Designing a nanobody against MinC

The starting design was a 120-residue nanobody that sat against strands and neighbouring loops of the septum site-determining protein MinC from Rhodospirillales. All structures and binding changes described here were computed, not measured.

Target sequence: MPAAEPAPAATPPDFRGSGRNAMLVTQPVRSGSRIYAEGADLIIIGTVSSGAEVIADGNIHVYGALRGRAVAGANENPEARIFAMNFDPELIAIAGLYAVREGLHGAPIGRAVQARLDGDALHFEKL

Starting nanobody: EVQLLESGGGLVQPGGSLRLSCAASGFNFRIYYMSWVRQAPGKGPEWVSAIDPYTGSADYADSVKGRFTISRDNSKNTLYLQMNSLRAEDTAVYYCAKSLGLGPDDVGYRGQGTLVTVSS

Predicted starting complex, target first:
């Protein structure tokens, strides 16, 4: 038999990921609406209004204002994060830990923010 | 598949107490509002109470305020209704429901119910 050839060397680094899916929402999430990205990240292009609720088992990205409720890591994933371009929520929760408006002291309200867990506390940082 | 199994109903005298339980499965209990609805014989359904999954805040119908307490245990996927100072007019089938908010208009899928009879 011919000598074994090395594996094909032409394969480039793989820039395409094989991660979990994301639910993409390209319309505003209006008051009274509830969206749940089960088993997925949630990406919203638009506003999440007061009285709306957006939920994901993974991360949540709000490219717009977040004024309603956002719940990430809903199946107890403490590594999930919430990102909003204009951070003004009624409630933030990650993996069962939550803060309501009164508990957002020191958070950069109205700014681009990431929310994450650090140990057993929610942290809010400007992007 | 969503399943809600109510239990704890029975026959009780006026002024007595009962605690209802609702075992939930088939959905992420920790992110849903939960409610109790009751239906007396020959009448339409009446919303009784609901509870917020995150804050634990609860609302009650005026007819039961001060006598009934809704609670939940997210670690056991279980909803409760503590019913005290029971009256004959509390006689009904009590249903546990998966809800989208705290109000009567937010009630969704409900279980099969458990019968509470308040009688001498």
């Amino acid at each position: 038999m011919p000598a074994a050839e090395p594996a094909p060397a032409a394969t480039p680094p793989d820039f395409r990921g094989s991660g979990r899916n994301a639910m993409l929402v390209t319309q505003p999430v209006r008051s009274g609406s509830r969206i749940y990205a089960e088993g997925a990240d949630l990406i919203i292009i638009g506003t999440v209004s007061s009285g709306a609720e957006v939920i994901a088992d993974g991360n949540i990205h709000v490219y717009g204002a977040l004024r309603g409720r956002a719940v990430a890591g809903a199946n107890e994933n403490p590594e999930a994060r919430i990102f909003a371009m204009n951070f003004d929520p009624e409630l933030i929760a990650i993996a069962g830990l939550y803060a309501v408006r009164e508990g957002l002291h020191g958070a950069p309200i109205g700014r681009a923010v990431q929310a994450r867990l650090d140990g057993d506390a929610l942290h809010f940082e400007k992007l | 598949e969503v399943q809600l199994l109510e239990s704890g109903g029975g026959l009780v005298q006026p002024g007595g107490s009962l605690r209802l339980s609702c075992a939930a499965s088939g959905f992420n209990f920790r992110i849903y509002y939960m409610s109790w609805v009751r239906q007396a014989p020959g009448k339409g359904p009446e919303w009784v109470s609901a509870i917020d999954p995150y804050t634990g805040s609860a609302d009650y119908a005026d007819s039961v305020k001060g006598r009934f307490t809704i609670s939940r245990d997210n670690s056991k996927n279980t909803l409760y209704l503590q019913m005290n100072s029971l009256r004959a007019e509390d006689t009904a089938v009590y249903y546990c429901a998966k809800s989208l908010g705290l109000g009567p208009d937010d009630v969704g899928y409900r279980g099969q119910g458990t019968l509470v009879t308040v009688s001498s």

Numbering runs sequentially along each chain, not by an antibody scheme. In the binder's CDR1 loop, N28 hydrogen-bonded to the backbone of target A74, and R30 formed a salt bridge with target E76. Binder I31 lay against MinC's Y36 and I55 and made a backbone hydrogen bond to its R34, on which binder Y32 also rested. Target R69 was held by a hydrogen bond with binder Y33 and a salt bridge with D52 of CDR2. Further along CDR2, Y54 hydrogen-bonded to target E53 and packed against E53, V71 and L91, while T55 touched target Y98.

1. The mutant bearing R30Q, I31D and Y54F was predicted to stick to MinC far worse than the starting design. It could not be placed reliably on the target. The edits removed the charge that paired with target E76, put a carboxylate where isoleucine had met Y36 and I55, and deleted the hydroxyl suited to bonding with E53. Any of these could have contributed.

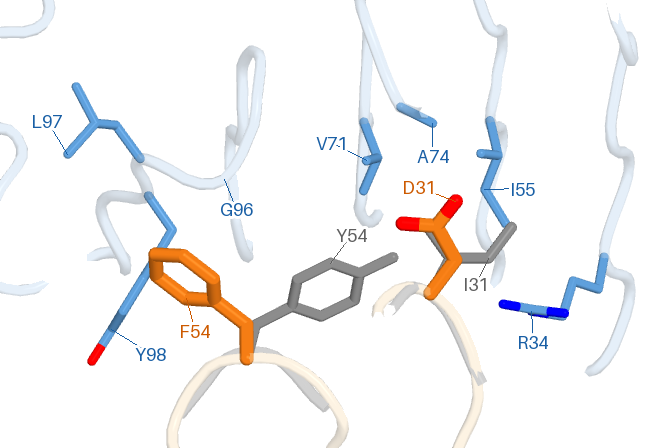
Y54F and I31D laid onto the earlier pose near target R34, I55 and V71, with old side chains gray, new ones orange and target residues blue. Each close-up shows one of several predicted models, with close polar atoms joined by dashes; the text counts only contacts that most of the models share.

2. When T55Y was introduced into the starting design, predicted binding weakened. No dependable pose emerged, but the small threonine had fitted against target Y98, and a tyrosine ring may have needed more room than was available.

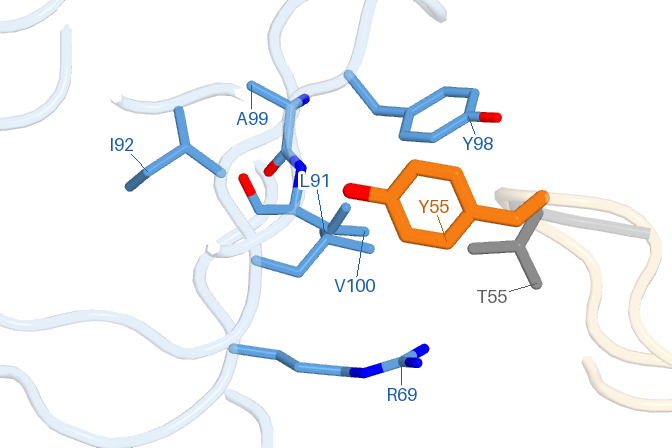
T55Y laid onto the earlier pose, near target R69, L91 and Y98.

3. The N28D, Y32Q and Y33Q mutant was expected to bind far less strongly than the starting design. Its placement was uncertain. The original side chains had engaged target A74, R34 and R69, respectively, so disturbing them together plausibly cost CDR1 much of its grip.

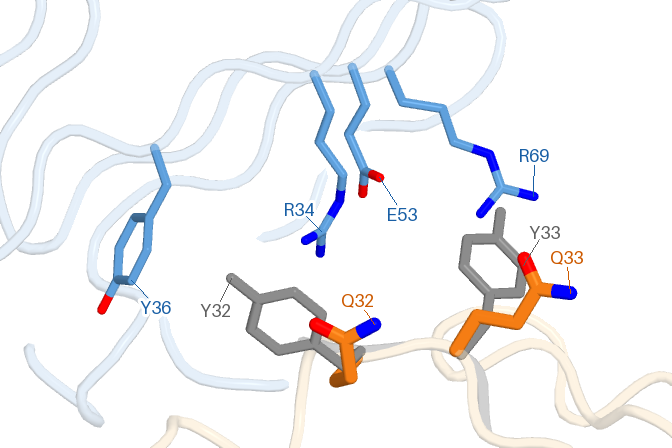
Y33Q and Y32Q laid onto the earlier pose, near target R34, Y36 and R69.

4. Against the starting design, the mutant with Y32I, Y54F and S57T lost on predicted binding. It had no well-defined pose. Binder S57 had made no lasting contact, so suspicion fell on the loss of the ring beside target R34 or the hydroxyl beside target E53, though neither was isolated.

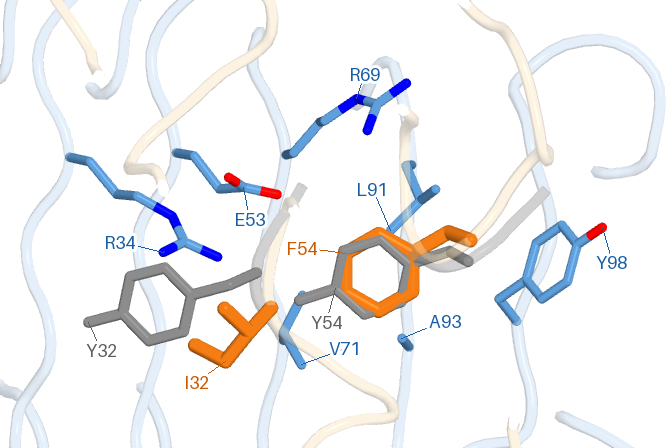
Y54F and Y32I with target R34, E53, V71 and L91.

5. Together, Y54F, T55D and V107F were predicted to weaken the starting design's binding greatly. The resulting complex was too uncertain to read. Besides losing the hydroxyl at position 54, the binder gained a charge where threonine had met target Y98, and burying an unpaired charge is generally costly. V107, in CDR3, had not engaged MinC consistently.

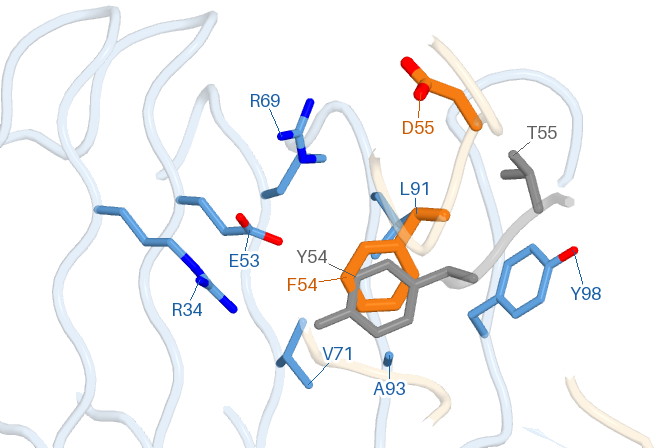
Y54F and T55D with target E53, L91 and Y98.

6. When Y33T and Y54W were introduced into the starting design, computed binding declined. With no trustworthy pose, the cause remained open. Threonine may have been too short to reach target R69, or tryptophan too bulky for the surface around target V71 and L91.

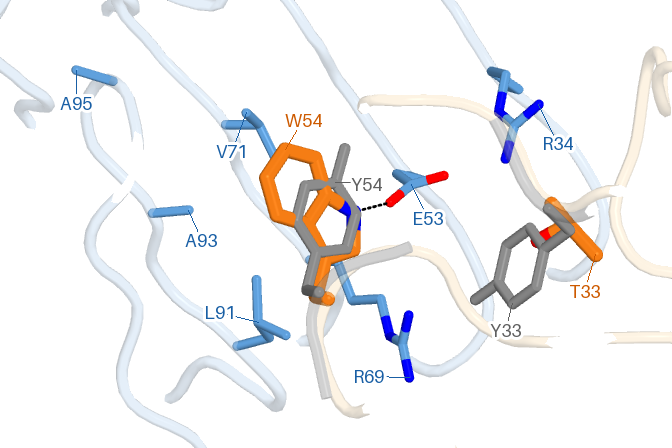
Y54W and Y33T with target E53, R69, V71 and L91.

7. The binder bearing Y54I was predicted to stick better than the starting design. Isoleucine gave up the contacts with target E53, hydrogen bond included, but kept V71 and L91 and added Y98. This largely nonpolar patch apparently suited a compact, branched hydrocarbon. A hydrogen bond can be worth less than it looks, because both partners must first shed water. The mutant became the best design so far.

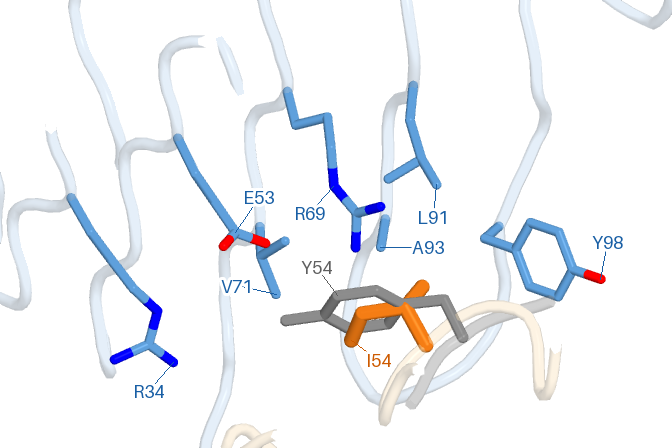
Y54I with target E53, V71, L91 and Y98.

8. When Y32I and I54F were introduced into the best design so far, modelled binding was greatly weakened. No reliable arrangement of the chains emerged. A flat ring may have fitted target V71, L91 and Y98 less well than isoleucine, but the simultaneous loss of binder Y32 from target R34 could equally have been responsible.

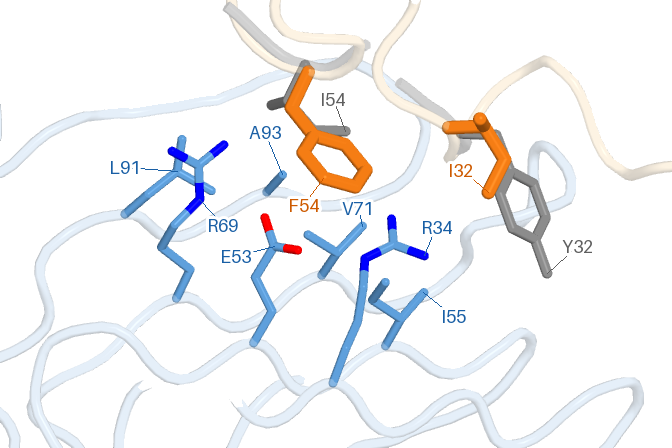
I54F and Y32I with target R34, V71 and L91.

9. The I31V mutant was expected to bind more strongly than the best design so far. Valine, one carbon smaller, preserved the backbone hydrogen bond to target R34 and the packing against Y36 and I55, and it also met A74. Binder N28 and Y32 both gained contact with target Y36, suggesting that the smaller side chain let CDR1 settle closer. I31V was carried forward with Y54I.

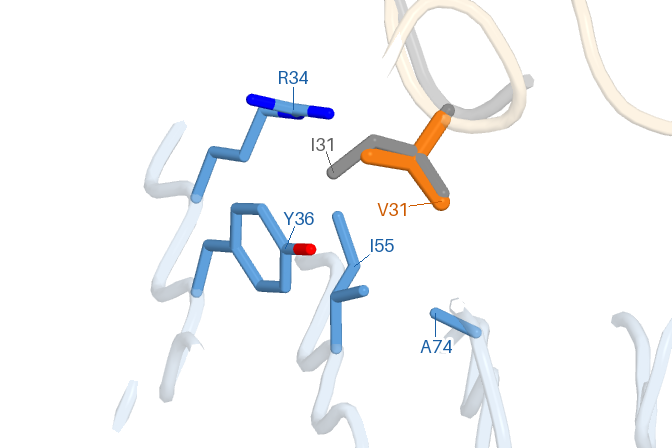
I31V with target R34, Y36, I55 and A74.

10. Against the best design so far, L102V lost on predicted binding. Neither leucine nor valine at this CDR3 position made a persistent contact with MinC, so the contacts did not explain the result. The mutant was set aside.

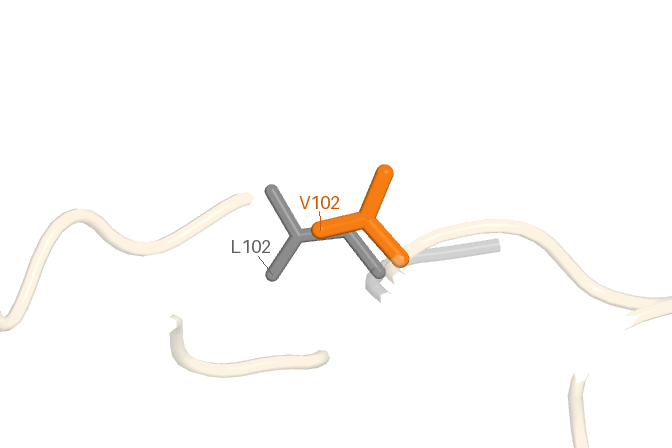
L102V, with no target residue near enough to be drawn.

11. The combination of Y32E, I54M and T55I was predicted to weaken binding greatly relative to the best design so far. The mutant could not be positioned with confidence. Glutamate might seem a natural partner for target R34, but it replaced a ring that had lain against both R34 and Y36. The other edits altered the residues facing target V71, L91 and Y98, so the loss could have arisen in either loop.

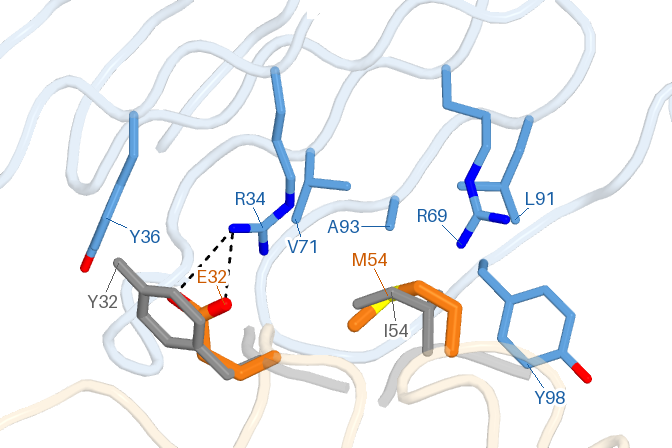
I54M and Y32E with target R34, Y36, V71 and Y98.

12. When L100D and L102V were introduced into the best design so far, computed binding improved. Binder V102 now rested against target G32 and R34, while D100, like the leucine before it, only grazed R34. Since L102V alone had fared worse, L100D made the difference in this pairing. Its negative charge may have drawn CDR3 toward the arginine, although no salt bridge appeared and L100D was never tried alone. Both edits were kept.

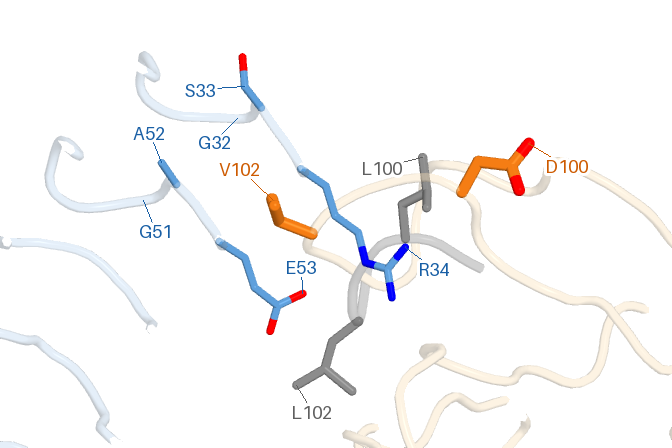
L102V and L100D near target G32, S33 and R34, with the old binder laid onto the new pose.

13. The binder bearing I54W and T55I was predicted to stick far worse than the best design so far. Its pose was unresolved. Both edits enlarged side chains that had shared target Y98, with position 54 also touching V71 and L91, so crowding was a plausible cause.

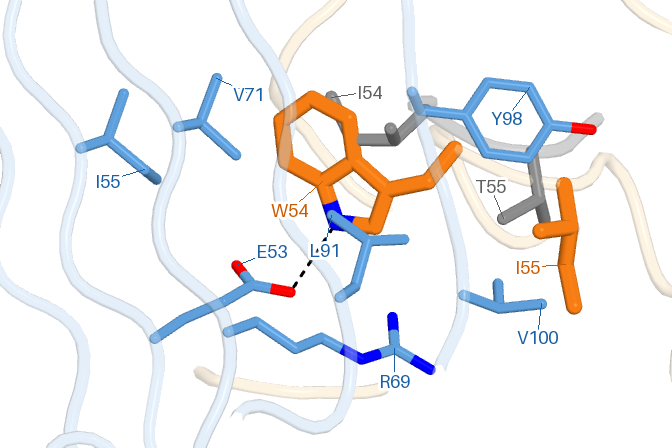
I54W and T55I with target V71, L91 and Y98.

14. When S57T, V102A and D105R were introduced into the best design so far, predicted binding was strengthened. Binder A102 lay against target G32 and A52, leaving R34, and formed a hydrogen bond with G32, backbone to backbone. The smaller side chain may have let the main chains approach. Binder Y32 gained a hydrogen bond to target R34, while N28 lost its bond to target A74. Positions 57 and 105 made no stable contact before or after, so the contacts pointed toward V102A without establishing its share. All three edits were kept.

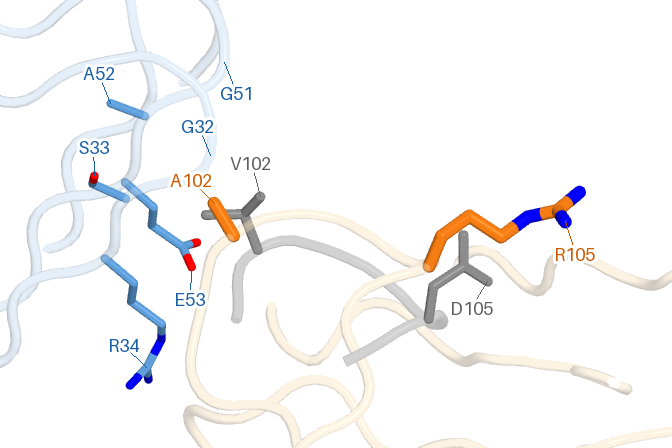
V102A and D105R with target G32, R34 and A52.

15. The V31I, G101W and A102P mutant was expected to bind far less strongly than the best design so far. Binder W101 packed against target R34 and Y36, where glycine had only brushed G32 and R34. I31 added contact with target I55, and N28 regained its bond to target A74 but stopped packing against Y36. Proline, which has no backbone NH, lost the hydrogen bond to target G32 and the contact with A52, and binder Y32 lost its hold on R34, perhaps displaced by tryptophan. These losses seemed to outweigh the gains, and none of the edits was kept.

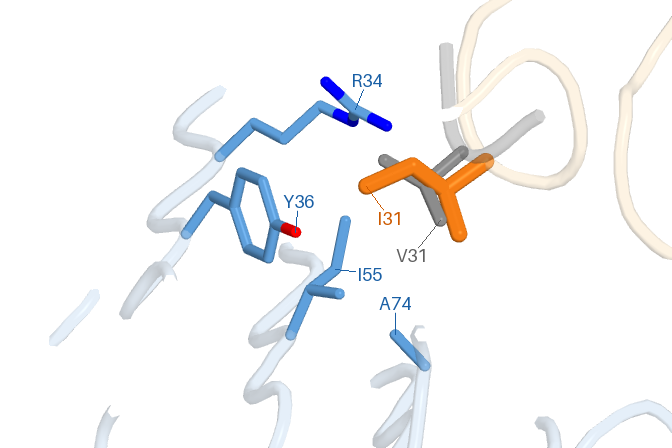
V31I with target R34, Y36, I55 and A74.

The best design overall was mutant 14, carrying I31V, Y54I, S57T, L100D, L102A and D105R relative to the start. It was predicted to bind far better than the starting design, and its interface was modelled with confidence.

Final nanobody: EVQLLESGGGLVQPGGSLRLSCAASGFNFRVYYMSWVRQAPGKGPEWVSAIDPITGTADYADSVKGRFTISRDNSKNTLYLQMNSLRAEDTAVYYCAKSDGAGPRDVGYRGQGTLVTVSS

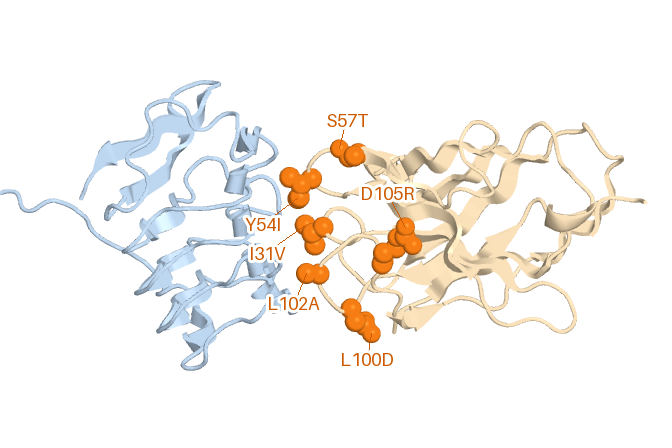
The whole final complex, with MinC pale blue, the nanobody pale orange and side chains that differ from the start as orange spheres.

The predictions favored a binder that engaged MinC with all three loops. In CDR1, valine at 31 and tyrosine at 32 each hydrogen-bonded to target R34 and lay against Y36, supported by hydrogen bonds from binder N28 to target Y36 and from binder R30 to target N75. In CDR2, acidic D52 paired with target R69, a branched aliphatic residue at 54 covered target V71, L91 and Y98, and a small threonine at 55 sat beside it. In CDR3, the favored arrangement was alanine at 102, close against target G32 and A52, accompanied by aspartate at 100.

The predictions disfavored tyrosine at binder position 55. They also went against mutants that replaced Y32 or Y33, put a charge at 31 or 55, placed phenylalanine or tryptophan at 54, or brought tryptophan and proline into 101 and 102, although those edits were only tested in combinations. Overall, they favored compact side chains at 31, 54 and 102, with the aromatic ring at 32 and the backbone hydrogen bonds preserved.